Scientist: The target is Staphylococcus shikimate kinase: MKSIQVPIILVGFMGTGKTTVGKYLSDLYNLSYVDLDNFIEVNECKSIPNIFNDIGEKGFRSLETRYLKSCLNTFDIISTGGGIIEDTNSLKLLKNQKHVVWLDCDIEIIFKRVKNDSHRPNAKSKNLNQLDALYSSRLSRYNEIAFMKVDSAQSVSEICTLIKTKLLSD

The starting minibinder is: QSFEERLEDLEEEFDKAFEDYKESGDEDAFFLALLNELWKLGVFKDIDIRDLIDLVDFIANFFEKKGLSEEIADEFFERFLRYF

A model of the two together, with the target as the first chain:
């Protein structure tokens, strides 16, 4: 029986179920799991908002890259924050990995539906436009590093089966 | 716990942070407190996209209810986006 090659790195925008899928894969295949943001907070003894406050975004992204490198050598499954691809060094680390799994959700349709139904002031539409712009700005970078893209609108069990099948066929 | 219940818990903590802000006048500390409450409740991790939309509405309504200016609300939302 072929063994699953590790590490497996889960990337994608927020709300795509990276943590849930990562934990399910871990349990199903007896693989070690880490959430990168949690790993950072535990090792820094500080919440990510407080880290941002203390050293700024650039400082956080540098710290994130160092912890990503450590996790890639230590854990079998790593879930990442949605902004992992924002720093060029983290992006380079991920480009060198074989098994980056991009979880994606059809966020554009959901945002469009909400904007069209709203009688609300422009503030809600403005904020949703900013979220949509952020999501859209990241798609090419997720695509650049991805071994596979998975639609997150499926059950966790179905998603994990697709990942296993793809990994074993590689 | 439903997302509506999580927003009720969040509103209580947001209200506490606002009371502190009224005493201190420290906008940066206020924003940090709000971001930490959002972070503690896990809204930046496995939040459903529909729940994210409700959260954005919740945040906008909170600033409006407290009589905070649109400029202050915009500044907070820009910081909020950086954690995504």
């Amino acid at each position: 029986m072929k063994s699953i090659q590790v590490p497996i790195i889960l990337v994608g925008f927020m709300g795509t179920g990276k943590t849930t899928v990562g934990k399910y894969l871990s349990d199903l295949y007896n693989l070690s799991y880490v959430d990168l943001d949690n790993f950072i907070e535990v090792n820094e003894c500080k919440s990510i908002p407080n880290i941002f406050n203390d050293i700024g975004e650039k400082g956080f992204r540098s710290l994130e890259t160092r912890y990503l490198k450590s996790c890639l050598n230590t854990f079998d499954i790593i879930s990442t924050g949605g902004g992992i691809i924002e720093d060029t060094n983290s992006l380079k680390l991920l480009k060198n990995q074989k098994h980056v799994v991009w979880l994606d959700c059809d966020i554009e349709i959901i945002f469009k539906r909400v904007k069209n139904d709203s009688h609300r002031p422009n503030a809600k539409s403005k904020n949703l436009n900013q979220l949509d712009a952020l999501y859209s700005s990241r798609l090419s970078r997720y695509n650049e590093i991805a071994f596979m893209k998975v639609d997150s609108a499926q059950s966790v069990s179905e998603i994990c089966t697709l990942i296993k099948t793809k990994l074993l066929s590689d | 716990q439903s997302f509506e219940e999580r927003l009720e818990d969040l509103e209580e903590e947001f209200d506490k942070a606002f009371e502190d802000y009224k005493e201190s006048g420290d906008e940066d500390a206020f924003f940090l407190a709000l971001l930490n409450e959002l972070w503690k409740l896990g809204v930046f991790k496995d939040i459903d996209i529909r729940d994210l939309i409700d959260l954005v509405d919740f945040i906008a309504n909170f600033f409006e209810k407290k009589g905070l200016s649109e400029e202050i609300a915009d500044e907070f939302f820009e910081r909020f986006l950086r954690y995504f």

Where do they meet?

Colleague: Binder helix 2 lies against target Ile48 and Pro49, and the following loop reaches target Gly17 to Thr20. Helices 3 and 4 cover a hydrophobic surface including target Met14, Phe111 and Leu131, bordered by Lys124 and Lys126. None of these binders has been made or tested; structures and outcomes alike are computed.

Scientist: The first trial is R50H+E70N. Binder Arg50, in helix 3, sits near the similarly charged target Arg113, and Glu70, in helix 4, grazes target Lys126. Is it correct that this variant outperforms the start?

Colleague: No, predicted performance is on par. His50 brushes target Ile110, and Asn70 has no lasting partner. Any relief of charge repulsion brings no net benefit, so the start remains the working design.

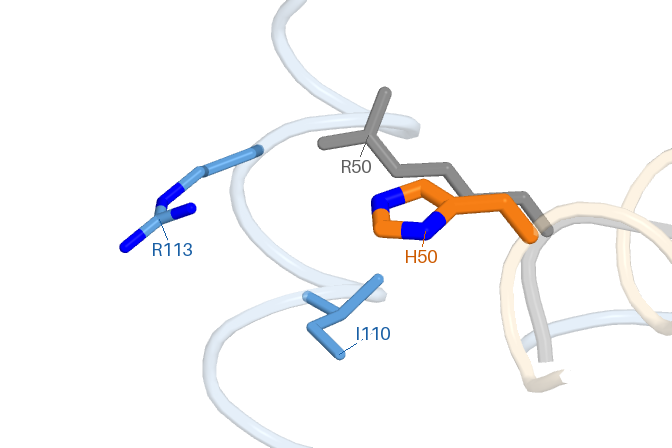
R50H near target Ile110 and Arg113, with the old side chain gray, the new one orange and target residues blue. Here and below, any dashes link polar atoms that lie close in one sampled model; the text follows the consensus of the predictions, so the two can differ.

Scientist: In L81I+F84H, Leu81 of helix 4 rests on target Gln130 and Leu131, and terminal Phe84 on target Met14 and Leu131. True or false: affinity rises.

Colleague: False; predicted affinity stays level. Ile81 adds target Leu134, while His84 loses Leu131 but still hydrogen-bonds through its backbone. These shifts may cancel, and neither mutation is kept.

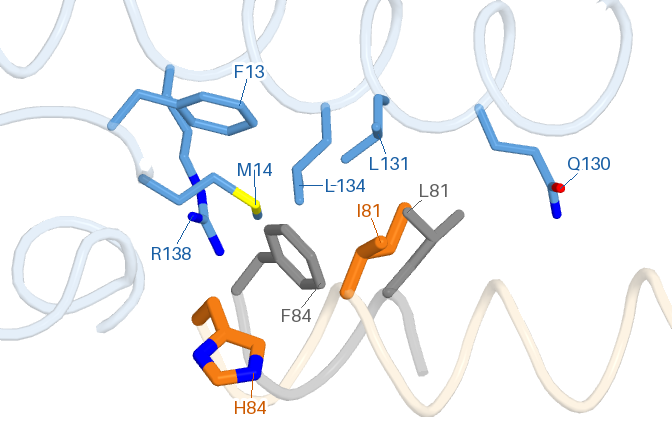
L81I+F84H with target Met14, Gln130, Leu131 and Leu134.

Scientist: R50Q+V56R replaces Arg50 again, plus Val56, which meets target Asn127 and Leu128 from helix 3. Could this boost binding?

Colleague: No, it is expected to reduce binding. Gln50 makes only glancing contacts. Arg56 hydrogen-bonds to target Gln130 but leaves Leu128, and binder Asp57 loses its packing against target Lys124. A long, positive side chain may suit this lysine-bordered patch poorly, though its effect isn't isolated.

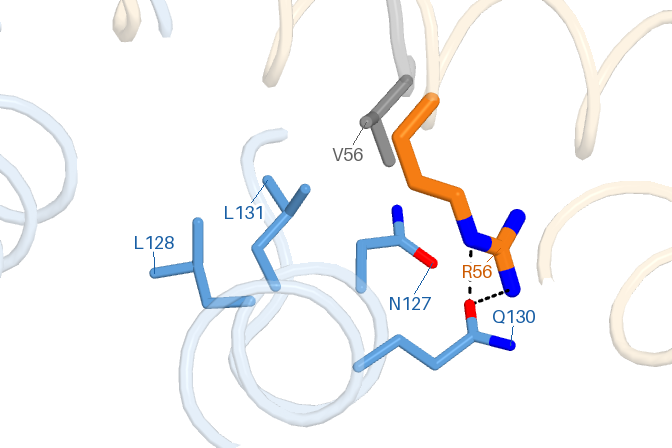
V56R beside target Asn127, Leu128 and Gln130.

Scientist: In N61D+R82L, Asn61 of helix 3 has no stable contact, and Arg82 of helix 4 skims target Phe52, Glu57 and Arg61. Is this variant worse?

Colleague: No, it is predicted to be better, and becomes the working design. Asp61 forms a salt bridge with target Lys124, while Leu82 skims the same neighbors as before. Binder Phe84 also gains target Phe13 and Leu134. The charge pair plausibly helps, as might removing a positive charge near target Arg61.

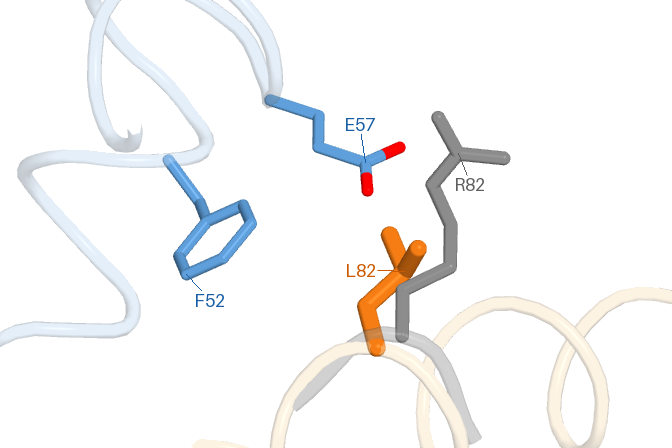
R82L near target Phe52 and Glu57.

Scientist: Binder Ala60, in helix 3, lightly touches target Lys124 and Asn127, and Phe77, in helix 4, lies on target Asn127 and Gln130. What's the likely effect of A60S+F77W?

Colleague: No real change is predicted. Ser60 remains peripheral. Trp77 reaches target Leu131 and hydrogen-bonds to Gln130, but binder Phe84 loses target Leu134, perhaps offsetting the larger ring's gains.

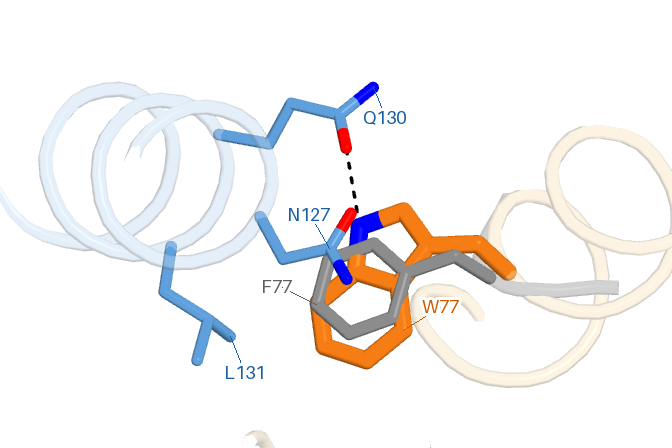
F77W against target Asn127, Gln130 and Leu131.

Scientist: I47V+E78K alters loop residue Ile47, against target Met14, and Glu78 of helix 4, just touching target Gln130. Is it correct that this beats the working design?

Colleague: No, computed performance is comparable. Val47 retains target Met14, and Lys78 finds no steady partner. Neither the extra methyl group nor the negative charge appears essential.

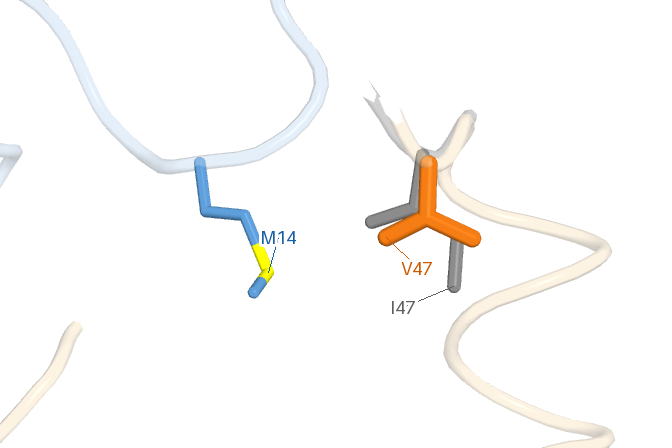
I47V beside target Met14.

Scientist: A60S+F84A pairs that peripheral Ala60 mutation with replacing Phe84, which contacts target Phe13, Met14, Leu131 and Leu134. True or false: affinity increases.

Colleague: True, predicted affinity goes up, and both mutations join the working design. Ser60 additionally grazes target Ala123. Ala84 keeps target Phe13, Met14 and a backbone hydrogen bond to Arg138, but loses the leucines and backbone bonds to Gly82 and Gly83. Binder Phe77 gains target Leu131, so removing the ring may let neighbors settle. Still, the contacts don't clearly explain the gain, and neither mutation earns sole credit.

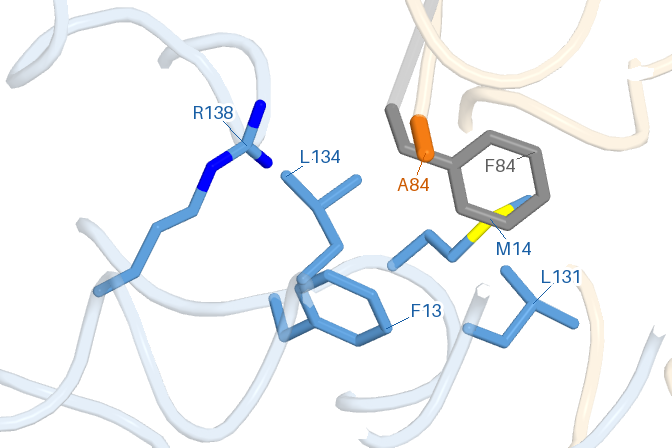
F84A among target Phe13, Met14, Leu131, Leu134 and Arg138.

Scientist: In binder helix 3, Leu52 touches target Met14 and Leu131, and Ile53 touches target Phe111 and Val114. Could L52I+I53V strengthen binding?

Colleague: No, modelled binding stays level. Ile52 trades target Leu131 for Phe111, and Val53 adds target Leu128. This looks like an even exchange of hydrophobic contacts.

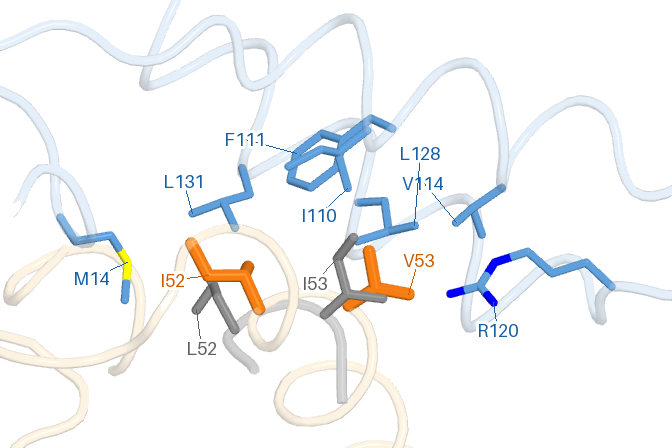
L52I+I53V with target Met14, Phe111, Val114, Leu128 and Leu131.

Scientist: R50Y+I53V shortens Ile53 again and replaces Arg50, which now lacks a stable contact. Is it worse than the working design?

Colleague: No, it is predicted to be equivalent. Tyr50 leans on target Ile110, and Val53 again adds target Leu128. Extra contact evidently needn't mean a better design.

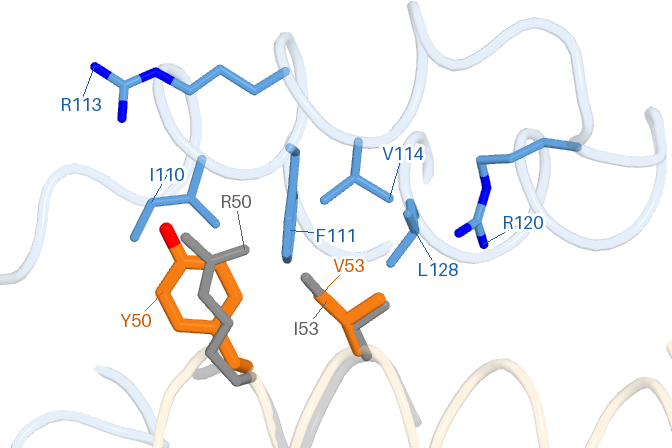
R50Y+I53V near target Ile110, Phe111, Val114 and Leu128.

Scientist: I53V+K65E combines the same shortening with a charge reversal at Lys65, a helix 3 residue with no steady target partner. What should we expect?

Colleague: Essentially unchanged binding, by prediction. Val53 meets target Phe111, Val114 and Leu128. Glu65 also lacks a partner, which probably makes its charge unimportant.

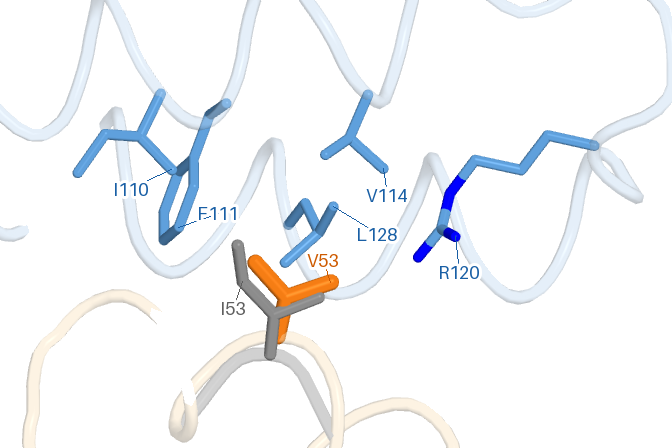
I53V facing target Phe111, Val114 and Leu128.

Scientist: L35F+L52I changes Leu35 of helix 2, on target Pro49, and Leu52, on target Met14 and Leu131. Is it fair to say this outperforms the working design?

Colleague: No, the predictions put them on par. Phe35 still rests on target Pro49, its ring finding nothing further. Ile52 keeps target Met14 but loses Leu131, apparently a tolerable loss.

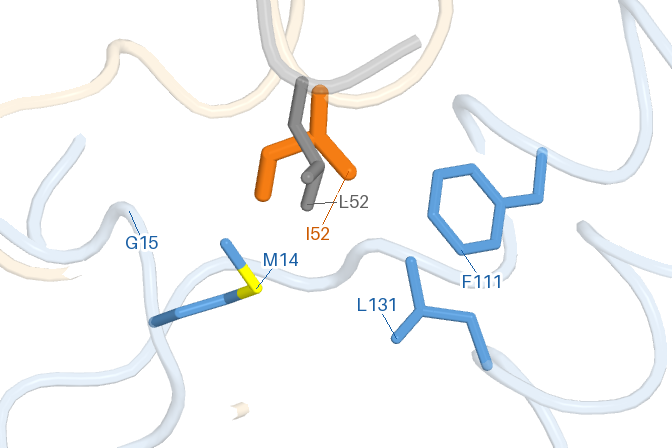
L52I near target Met14, Phe111 and Leu131.

Scientist: I53V+A84V trims Ile53, on target Phe111 and Val114, and enlarges Ala84, on target Phe13 and Met14. True or false: affinity improves.

Colleague: False; computed affinity holds steady. Val53 adds target Leu128, and Val84 reaches target Leu131 and Leu134. The terminus seems to accept modest bulk without rewarding it.

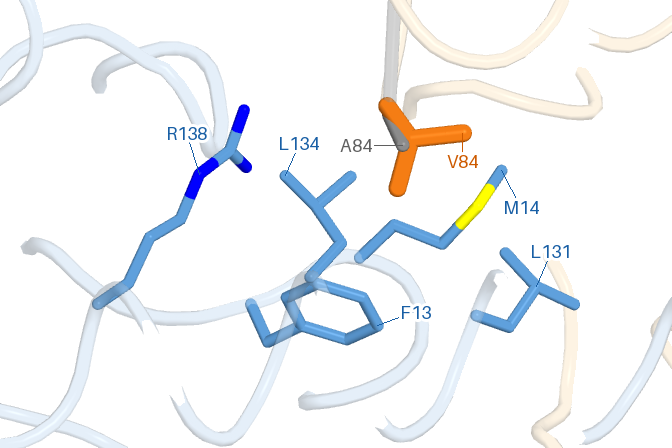
A84V among target Phe13, Met14, Leu131 and Leu134.

Scientist: Binder Asp61 and Glu70 now form salt bridges with target Lys124 and Lys126, respectively. Could D61E+E70D boost binding?

Colleague: No, it is expected to stay level. Glu61 preserves its bridge, while the shorter Asp70 loses contact. Either acid seems to serve at 61, and the bridge from 70 looks dispensable.

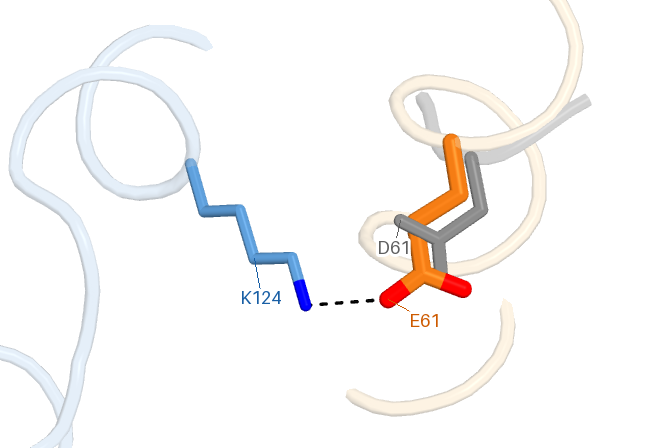
D61E beside target Lys124.

Scientist: L35V+I53V shrinks Leu35, on target Pro49, and Ile53, on target Phe111 and Val114. Does this variant bind worse?

Colleague: No, it is modelled as equivalent. Both valines retain those partners, and Val53 adds target Leu128. Hydrophobic character may matter more here than exact size.

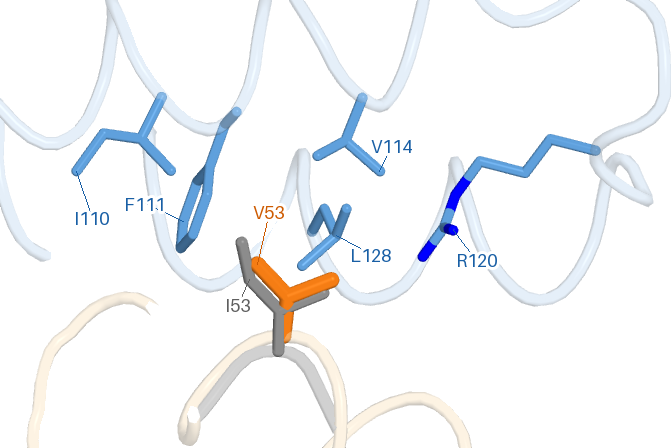
I53V with target Phe111, Val114 and Leu128.

Scientist: Ile49, in binder helix 3, nestles against target Ile107, Ile110 and Phe111, while neighboring Arg50 is unengaged. What's the likely effect of I49V+R50K?

Colleague: Little predicted difference. Val49 keeps those contacts and adds target Cys105, while Lys50 stays unengaged. The smaller branched side chain seems sufficient for this patch.

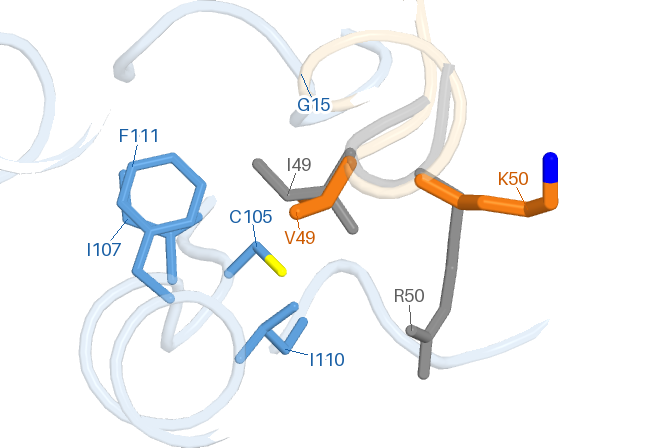
I49V+R50K near target Cys105, Ile107, Ile110 and Phe111.

Scientist: Asn36, in binder helix 2, hydrogen-bonds to target Ser47 and Asn50 and touches Pro49. Binder loop residue Lys45 forms a salt bridge with target Asp35 and hydrogen-bonds to Asn38. Is it correct that N36F+K45W outperforms the working design?

Colleague: No, it is predicted to underperform. Phe36 merely rests on target Ser47, and Trp45 hardly reaches target Thr19 and Asp35. The rings probably cannot compensate for the lost polar bonds, although either mutation could dominate.

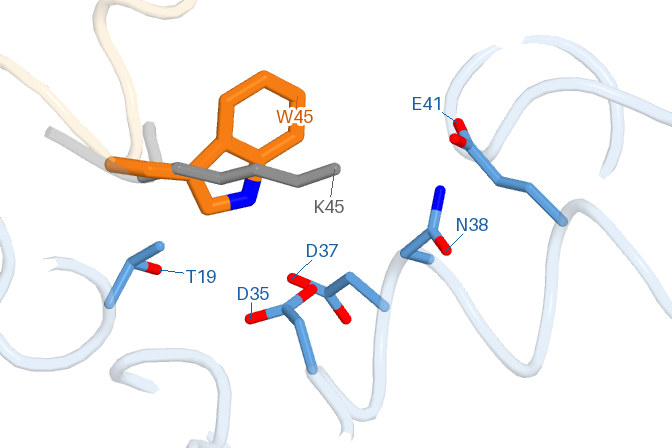
K45W near target Thr19, Asp35 and Asn38.

Scientist: D46F+R50V replaces the unengaged Arg50 and loop residue Asp46, which touches target Thr19 and hydrogen-bonds to Thr20. True or false: affinity goes up.

Colleague: False; expected affinity stays level. Phe46 keeps target Thr19 without the Thr20 bond, and Val50 has no regular partner. That hydrogen bond may contribute little, or the ring may compensate.

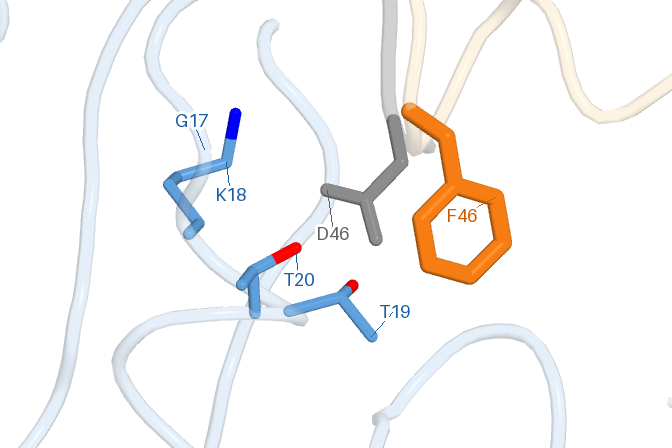
D46F beside target Gly17, Lys18, Thr19 and Thr20.

Scientist: F77Y+A84F changes Phe77, on target Asn127, Gln130 and Leu131, and Ala84, on target Phe13 and Met14. Could it improve binding?

Colleague: No, predicted binding falls. Tyr77 hydrogen-bonds to the backbone of target Asn127 but loses Leu131. Phe84 regains target Leu131 and Leu134, while binder Leu81 loses target Gln130 and Leu131. The restored ring may crowd its neighbors, or the new hydroxyl may shift helix 4.

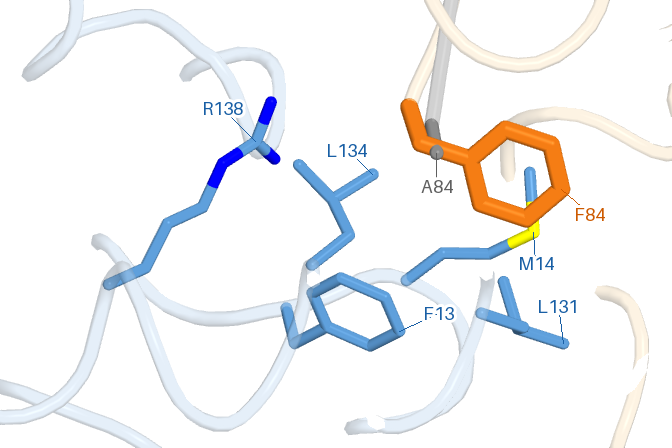
A84F among target Phe13, Met14, Leu131 and Leu134.

Scientist: Which design comes out best overall?

Colleague: The one carrying A60S+N61D+R82L+F84A, which has a confidently modelled interface and is predicted to bind better than the start: QSFEERLEDLEEEFDKAFEDYKESGDEDAFFLALLNELWKLGVFKDIDIRDLIDLVDFISDFFEKKGLSEEIADEFFERFLLYA

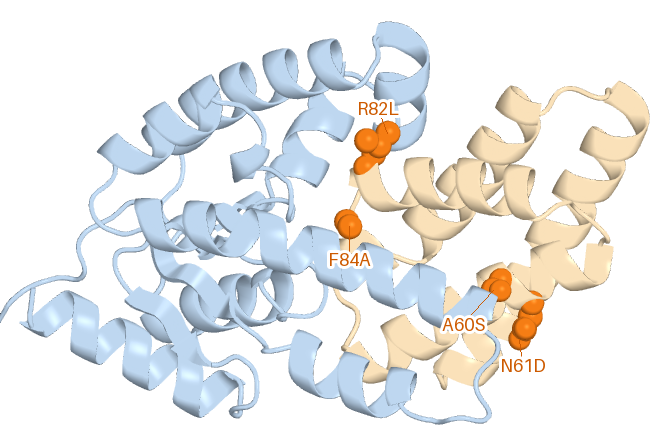
The final complex, with the target pale blue, the binder pale orange and side chains that differ from the start as orange spheres.

Scientist: So what does this target want from a binder?

Colleague: The predictions favor hydrophobic packing bordered by matched polar groups. Aliphatic side chains at binder 49, 52, 53 and 81, together with Phe77, cover the surface around target Met14, Phe111 and Leu131, where conservative aliphatic swaps change little. Binder Leu35, Trp39 and Tyr83 cover target Pro49, though the two aromatics are never varied.

They also favor an acid at binder 61 facing target Lys124, alongside Leu82, and a small residue at 84, alongside Ser60; each gain belongs to a pair of mutations. Binder 36 appears best as a hydrogen-bonding residue, and 45 as a positive partner for target Asp35, whereas binder 50 tolerates many side chains.

With the same caution about pairs, they disfavor aromatics at binder 36 and 45, arginine at 56, and Tyr77 combined with Phe84.